# Side-chain swaps in a minibinder against a Leptospira Hpt domain

The starting design is a 77-residue minibinder with three helices. It lays its first two helices and the following loop against a largely helical face of its target, an Hpt domain-containing protein from Leptospira. All structures and binding effects here come from computation, with nothing measured in the laboratory.

Target sequence, possibly one domain of the protein: MILDWSRLNGLKQGDEEEDRLWLEDMIRSLRKNMNVRLDNIKSFAAQRKSEELRAELHQTKGVAANFGLAALQAKVTEAEAKLKQGDLATCLTLCEDLPVIWEKTKTELETKFPE

Starting binder sequence: MLSLEERIQILLKQLKRMMKYLRRNGGGDEELKDQVYNVYYKVIALKNSDDDDDEEFIDKYFNEVQILLEAVKRRRR

Predicted starting complex, target first:
Amino acid sequence: MILDWSRLNGLKQGDEEEDRLWLEDMIRSLRKNMNVRLDNIKSFAAQRKSEELRAELHQTKGVAANFGLAALQAKVTEAEAKLKQGDLATCLTLCEDLPVIWEKTKTELETKFPE
Amino acid sequence: MLSLEERIQILLKQLKRMMKYLRRNGGGDEELKDQVYNVYYKVIALKNSDDDDDEEFIDKYFNEVQILLEAVKRRRR
């Protein structure tokens, strides 16, 4: 599963038009937010900044979980867990997969939320 | 007194209200809208995360939300 649509649509928490428009704005903003986070992860990984990397992975996990980005959530969860265990090398290898997973996630998002 | 989850919900509710207000009334204020969205993403990242560090983050985000709330209030005048 790449995207859990039930979870994502559940963020709306209301049936007013303002709630629908709010969700549309949030999804547009999600693309921007996630691009920045993945750039940060790449930079911190390249610099071996473990503490900064862990913090960014943790936040990415939370965003992915709440927006139903299931494949991203699974990967960053595993990466953060390895880093917490002191296994930086495995964490870095797992992070290499994130860009392709995000591209697949964006493709699915576009089916209902065009850019 | 308030649980972490309750504090997160308070902040998300305040941020959503600010977003709705700015959509209705702040059509040209993209920088403030971006700031509110960015803090929303910081706060929602804590929801359901169940991490020891979440208490430190939530206190920091409370301060950020109050700064944003004051900025939004100034626009209403």

On the binder's first helix, Lys16, Lys20, Arg23 and Arg24 meet an acidic patch formed by the target's Glu18, Asp19 and Asp25. Binder Met19 and Tyr40 cover the target's Trp22 and Met26. Further along the second helix, Tyr41 and Ile44 reach target Phe67, and the loop runs past target Asn66 and His58.

## Round 1: arginine 23 to tyrosine

Problem: What happens on swapping the binder's arginine 23 to tyrosine, in the first helix?

Solution: The design ranks worse, and the swap is dropped. Arg23 lies against target Leu21 and Trp22 and forms a salt bridge with Asp25. Tyrosine touches Leu21 and Asp25 but has no charge to offer. Binder Lys33 picks up a bridge to that aspartate, while binder Lys16 loses its own to target Asp19, so the cost may extend beyond one position.

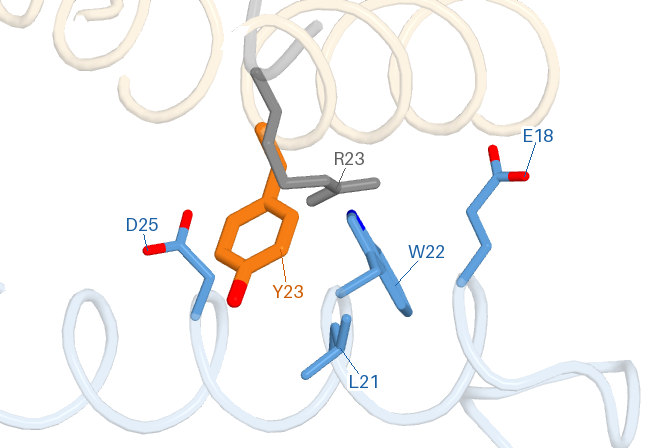
Arginine 23 to tyrosine near target Leu21, Trp22 and Asp25, with the old side chain gray, the new one orange and target residues blue. These views use one predicted model apiece and draw its polar contacts as dashes; the text follows the consensus of the predictions, so the two can differ.

## Round 2: tyrosine 40 to isoleucine

Problem: How does the binder fare with tyrosine 40 to isoleucine, in the second helix?

Solution: It is a poorer predicted binder, so Tyr40 stays. The ring spans target Trp22 and Met26, whereas isoleucine reaches only Trp22. Binder Met19 and Tyr41 also lose touch with Met26, which suggests that this nonpolar patch is left less well covered.

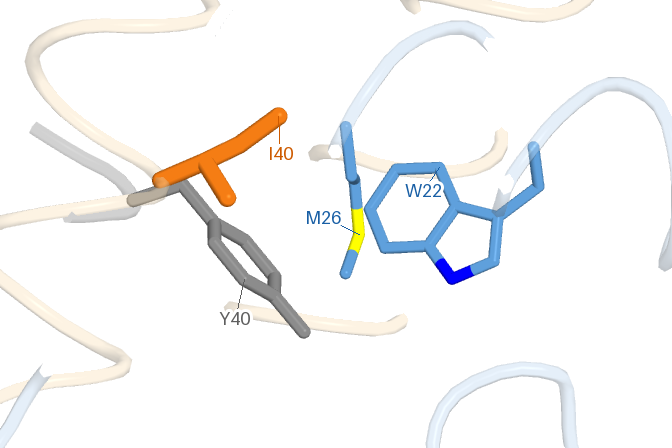
Tyrosine 40 to isoleucine beside target Trp22 and Met26.

## Round 3: lysine 20 to isoleucine, aspartate 34 to glutamate

Problem: What comes of pairing lysine 20 to isoleucine, in the first helix, with aspartate 34 to glutamate, in the second?

Solution: The pair is predicted to be advantageous, and both swaps enter the best design so far. Position 20 gives up its salt bridge with target Asp19, stays against Glu18 and gains Trp22. Position 34 loses its bridge to target Lys32 and finds no lasting partner. Nonpolar contact with the tryptophan is a plausible gain, but neither swap is tested alone.

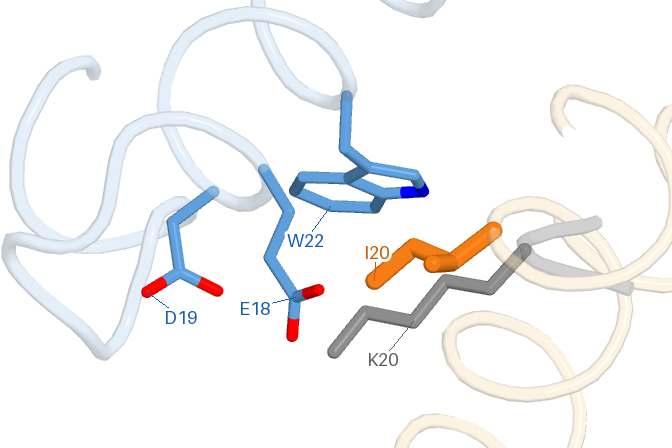
Lysine 20 to isoleucine with target Glu18, Asp19 and Trp22.

## Round 4: isoleucine 44 to methionine, aspartate 51 to serine

Problem: What is the effect of isoleucine 44 to methionine, late in the second helix, with aspartate 51 to serine in the loop?

Solution: This version is predicted to bind more weakly and is set aside. Met44 keeps isoleucine's contacts with target Asn66 and Phe67, while Ser51 lets go of target His58. Binder Lys47 and Asn48 lose hydrogen bonds to target Asn66. A loosened loop may be the cause, and either swap could produce it.

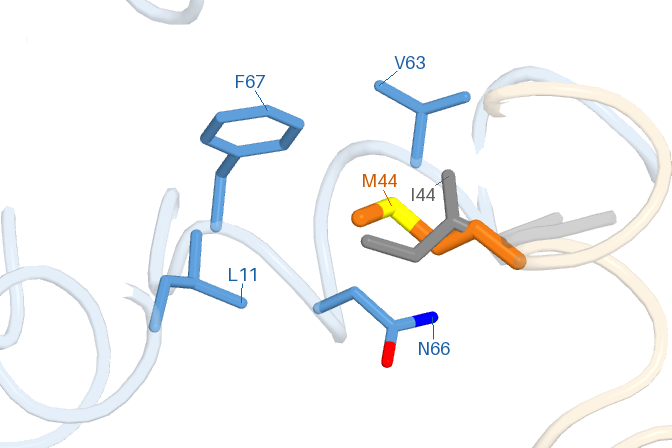
Isoleucine 44 to methionine among target Leu11, Val63, Asn66 and Phe67.

## Round 5: arginine 23 to tryptophan

Problem: How does arginine 23 to tryptophan compare with the best design so far?

Solution: It ranks worse, and arginine remains. The large ring preserves the contact with target Leu21 but cannot form the salt bridge to Asp25. New hydrogen bonds from binder Tyr37 and Tyr41, to target Asp25 and Ser29 respectively, apparently do not compensate.

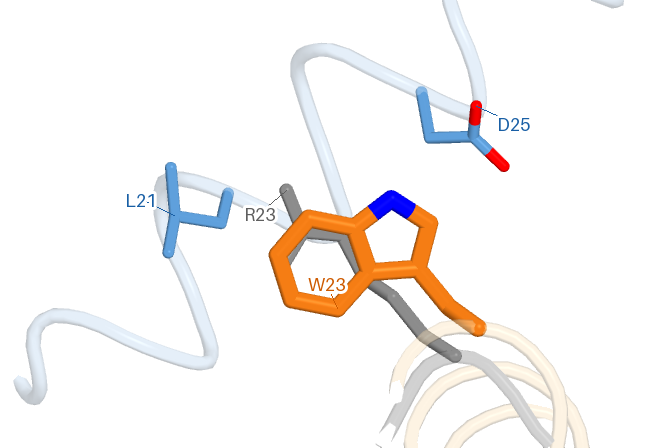
Arginine 23 to tryptophan next to target Leu21 and Asp25.

## Round 6: tyrosine 41 to phenylalanine

Problem: What follows from tyrosine 41 to phenylalanine, in the second helix?

Solution: The result is a better predicted binder, and Phe41 is carried forward. The ring still nestles among target Met26, Ser29, Leu30, Asn33, Val63 and Phe67, although the hydrogen bonds to the backbone of Met26 and Leu30 go with the hydroxyl. Burying a hydroxyl means stripping water from it, and here those bonds may not repay that cost.

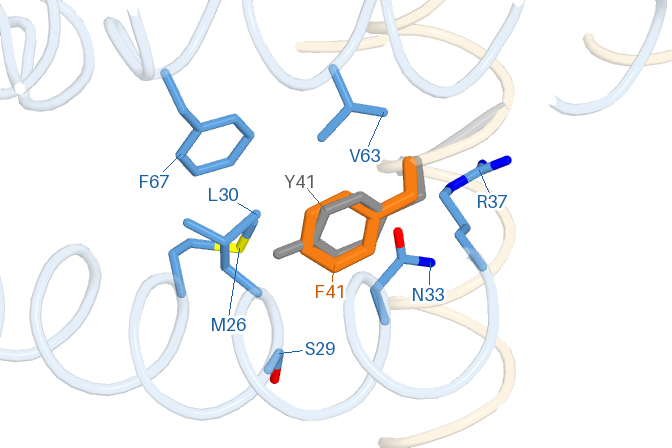
Tyrosine 41 to phenylalanine amid target Met26, Ser29, Leu30, Asn33, Val63 and Phe67.

## Round 7: phenylalanine 41 to leucine

Problem: Where does phenylalanine 41 to leucine leave the design?

Solution: The swap is predicted to be damaging and is not kept. Leucine is also nonpolar, but it no longer reaches target Leu30 or Val63. It probably fills the pocket less completely than the ring does.

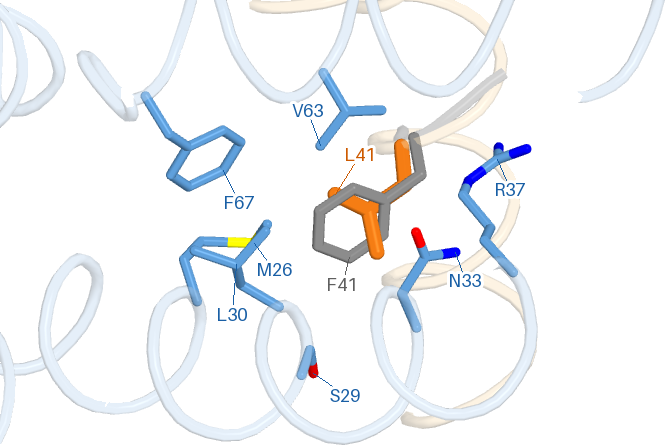
Phenylalanine 41 to leucine with target Met26, Leu30, Val63 and Phe67.

## Round 8: tyrosine 40 to aspartate

Problem: What does tyrosine 40 to aspartate do?

Solution: It is predicted to be neutral, and the best design so far keeps tyrosine. Aspartate holds on to target Met26 but not Trp22. Nearby, binder Ile44 gains target Val63 and loses its backbone hydrogen bond to Asn66, while binder Lys47 gains a bond to Asn66. Set beside the isoleucine result, this hints that covering Met26 matters more than having a ring here.

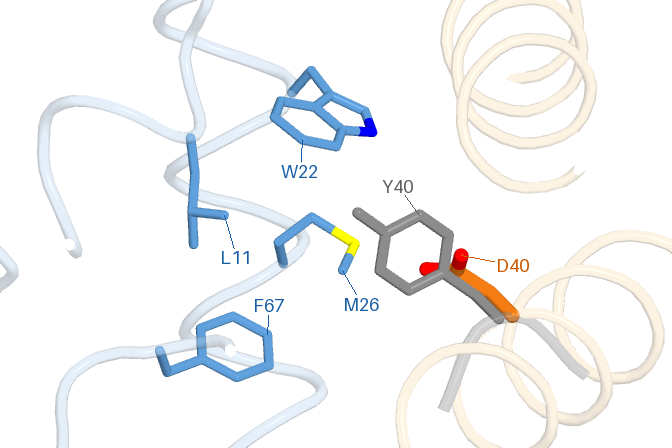
Tyrosine 40 to aspartate near target Leu11, Trp22, Met26 and Phe67.

## Round 9: isoleucine 44 to aspartate

Problem: How does the design respond to isoleucine 44 to aspartate?

Solution: It ranks far worse, so the swap is discarded. Aspartate adds a hydrogen bond to target Asn66 but loses contact with Phe67. Holding a charge beside a largely nonpolar surface likely costs more than the bond returns.

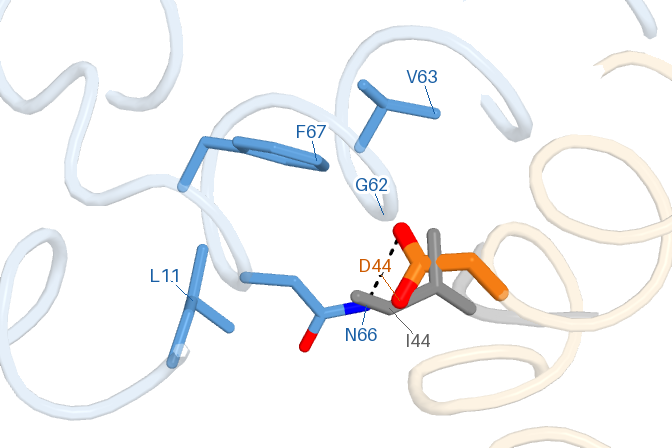
Isoleucine 44 to aspartate beside target Gly62, Val63, Asn66 and Phe67.

## Round 10: isoleucine 44 to glutamine

Problem: What about isoleucine 44 to glutamine?

Solution: This design is predicted to bind much more weakly and is also dropped. Glutamine makes the same trade, gaining a hydrogen bond to target Asn66 and giving up Phe67. It is uncharged, so charge alone cannot explain both results. A polar group that extends this far from the backbone may suit the site poorly.

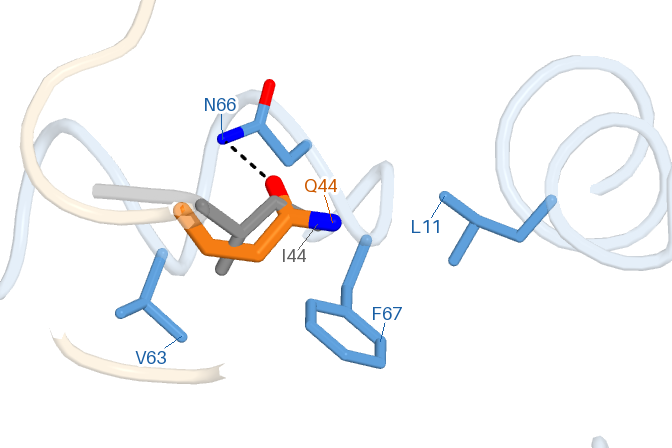
Isoleucine 44 to glutamine with target Leu11, Val63, Asn66 and Phe67.

## Round 11: arginine 23 to serine, asparagine 48 to aspartate

Problem: What results from arginine 23 to serine together with asparagine 48 to aspartate, in the loop?

Solution: The combination is predicted to be deleterious, and neither swap is kept. Ser23 only grazes target Asp25, losing both the salt bridge and Leu21. Asp48 turns a faint contact with target Arg7 into a salt bridge. The loss at position 23 would fit earlier rounds, though the two effects cannot be separated.

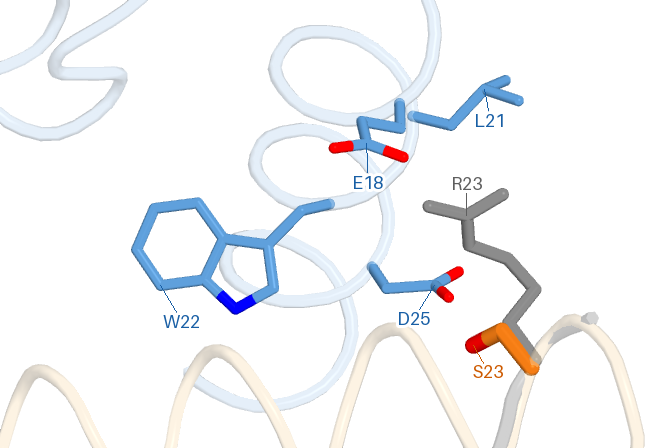
Arginine 23 to serine near target Glu18, Leu21, Trp22 and Asp25.

## Round 12: lysine 16 to alanine

Problem: How does lysine 16 to alanine, in the first helix, turn out?

Solution: It gives a far poorer predicted binder, so Lys16 stays. Lysine bridges to target Asp19, donates a hydrogen bond to the backbone of target Lys12 and rests against Trp22. Alanine retains only the tryptophan contact, which points to the charged tip as the important loss.

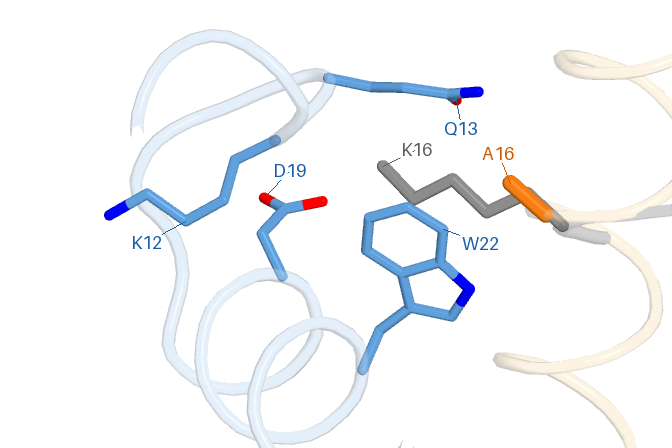
Lysine 16 to alanine with target Lys12, Gln13, Asp19 and Trp22.

## Round 13: lysine 16 to methionine, isoleucine 44 to leucine

Problem: What happens when lysine 16 to methionine accompanies isoleucine 44 to leucine?

Solution: The design ranks far worse, and both swaps are left behind. Met16 touches target Gln13 and Trp22 but makes none of lysine's polar links. Leu44 stays against target Asn66 and Phe67, without the backbone hydrogen bond to Asn66. The alanine result suggests that losing lysine could be enough, but leucine may contribute.

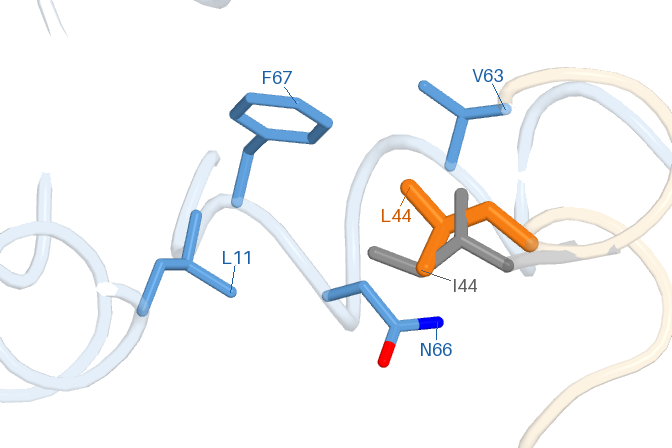
Isoleucine 44 to leucine among target Leu11, Val63, Asn66 and Phe67.

## Round 14: phenylalanine 41 to methionine

Problem: What is the outcome of phenylalanine 41 to methionine?

Solution: Weaker binding is predicted, and Phe41 remains. Methionine reaches target Leu30, Asn33, Val63 and Phe67 but misses Met26 and Ser29. Leucine and methionine each leave a different part of the pocket untouched, so the ring's breadth seems to count.

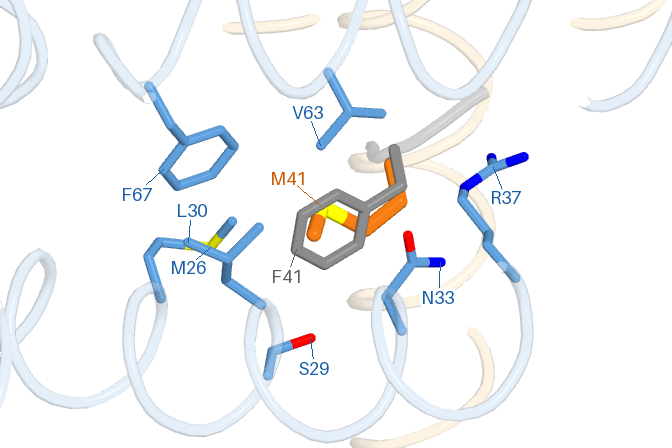
Phenylalanine 41 to methionine amid target Met26, Ser29, Leu30, Asn33, Val63 and Phe67.

## Round 15: arginine 23 to histidine

Problem: How does arginine 23 to histidine fare?

Solution: The swap is predicted to be damaging, so arginine is retained. Histidine forms a hydrogen bond with target Asp25 in place of the salt bridge and loses Leu21. Being shorter and mostly uncharged, it probably cannot match arginine's combination of reach and charge.

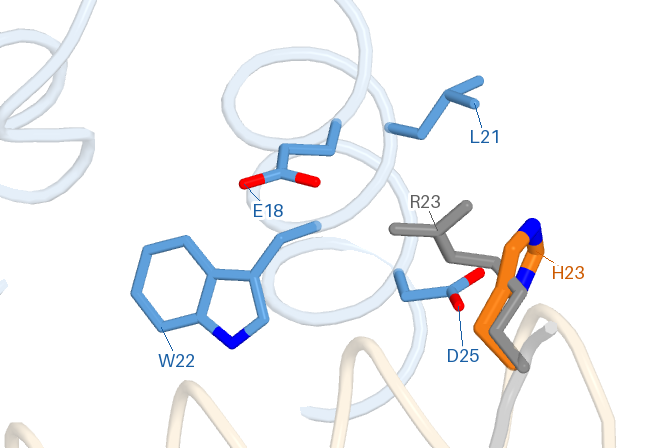
Arginine 23 to histidine beside target Leu21, Trp22 and Asp25.

## Round 16: isoleucine 44 to phenylalanine, serine 49 to isoleucine

Problem: What comes of isoleucine 44 to phenylalanine plus serine 49 to isoleucine, in the loop?

Solution: The pair is predicted to be strongly deleterious and is dropped. Phe44 keeps the earlier contacts and adds target Leu11. Ile49 exchanges a hydrogen bond to target His58 for contact with Gly62. Crowding by the larger side chains is possible, but the contacts do not settle the cause.

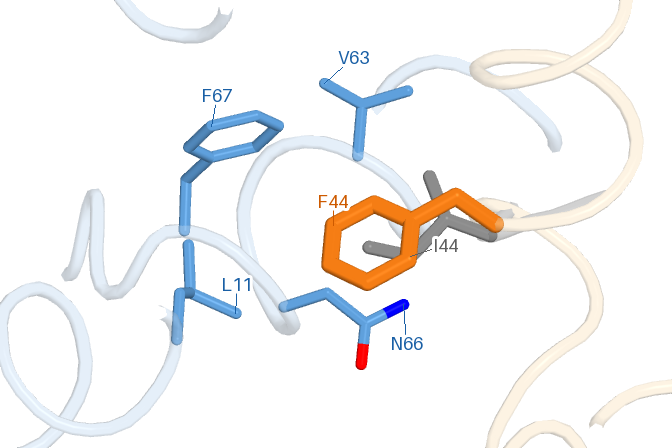
Isoleucine 44 to phenylalanine near target Leu11, Val63, Asn66 and Phe67.

## Round 17: isoleucine 44 to serine

Problem: Where does isoleucine 44 to serine leave the design?

Solution: It is predicted to bind more tightly and becomes the best design so far. Serine gives up target Phe67 and the backbone hydrogen bond to Asn66, but sits against Val63 and Asn66 and makes a different hydrogen bond to the latter. Binder Tyr40 now reaches target Phe67 and binder Lys47 meets target Gly62, though Ser49 loses its bond to target His58. Aspartate and glutamine also bond to Asn66, so serine's advantage probably lies in its small size, which may let its neighbours settle closer.

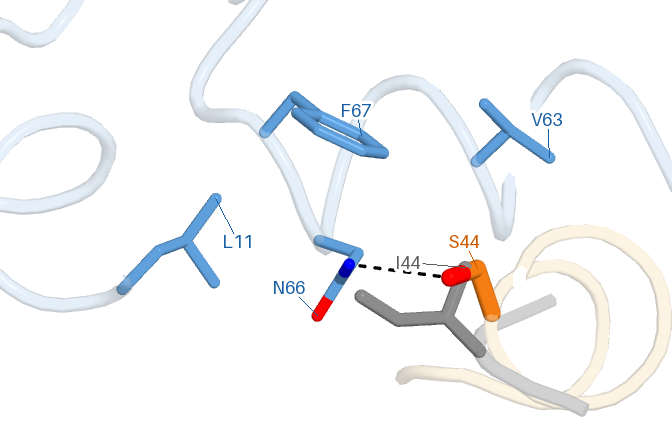
Isoleucine 44 to serine with target Leu11, Val63, Asn66 and Phe67.

## Round 18: lysine 47 to arginine

Problem: What does lysine 47 to arginine do in the loop?

Solution: The swap is predicted to be tolerated, ranking about the same, and lysine stays. Both side chains lie against target Gly62 and Asn66, and both put a positive charge near target Arg7. Similar chemistry and matching contacts fit the unchanged result.

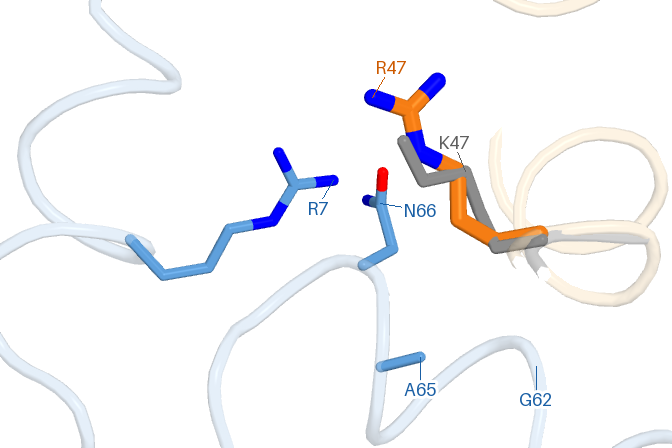
Lysine 47 to arginine near target Arg7, Gly62, Ala65 and Asn66.

## Round 19: asparagine 48 to isoleucine

Problem: How does the design respond to asparagine 48 to isoleucine?

Solution: It ranks worse, and Asn48 is kept. Isoleucine adds target Lys61 to the existing contact with Ala65. However, binder Asp54 loses its hydrogen bond to target His58, and binder Asp51 comes near the like charge of target Glu80. These neighbouring changes may outweigh the added contact.

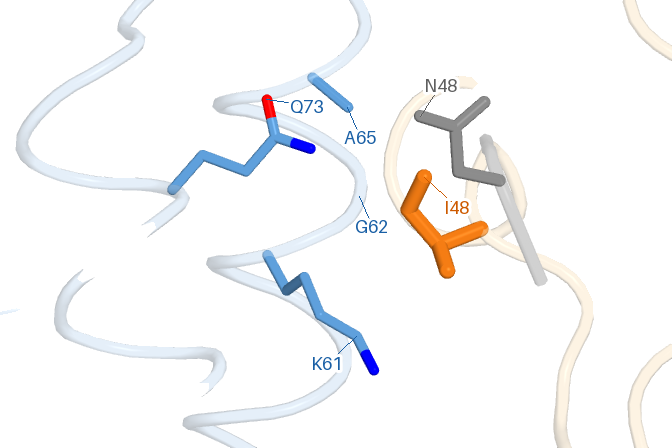
Asparagine 48 to isoleucine beside target Lys61, Gly62, Ala65 and Gln73.

## The final design

The best design overall comes from round 17 and ranks far better than the start, with a confidently predicted interface. It carries lysine 20 to isoleucine, aspartate 34 to glutamate, tyrosine 41 to phenylalanine and isoleucine 44 to serine.

Final binder sequence: MLSLEERIQILLKQLKRMMIYLRRNGGGDEELKEQVYNVYFKVSALKNSDDDDDEEFIDKYFNEVQILLEAVKRRRR

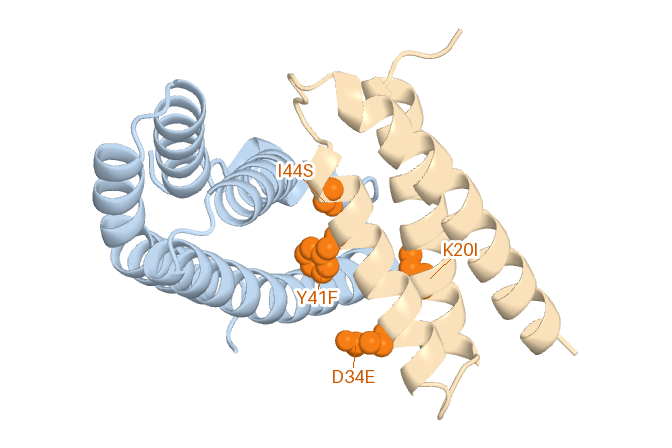
The whole final complex, with the target pale blue, the binder pale orange and the side chains that differ from the start as orange spheres.

## What does this target want from a binder?

At the target's acidic patch, the predictions favor long, positive side chains: binder Lys16 for target Asp19, and binder Arg23 for target Asp25. Each supplies a salt bridge while also lying against a nonpolar neighbour. Binder Met19 and Ile20 cover target Trp22, although the evidence for Ile20 comes only from a paired swap.

On the second helix, they favor phenylalanine at position 41, spanning the pocket from target Met26 to Phe67, and a small serine at position 44 beside target Val63 and Asn66. Binder position 40 accepts tyrosine or aspartate, both of which touch target Met26, and position 47 accepts lysine or arginine.

The predictions argue against removing the charge at binder position 16 or 23, replacing the ring at 41 with leucine or methionine, placing aspartate or glutamine at 44, and using isoleucine at 40 or 48. Methionine, leucine and phenylalanine at 44 appear only in pairs, all of which rank lower. An added hydrogen bond or nonpolar contact is best weighed against the polar groups it buries and the neighbouring contacts it disturbs.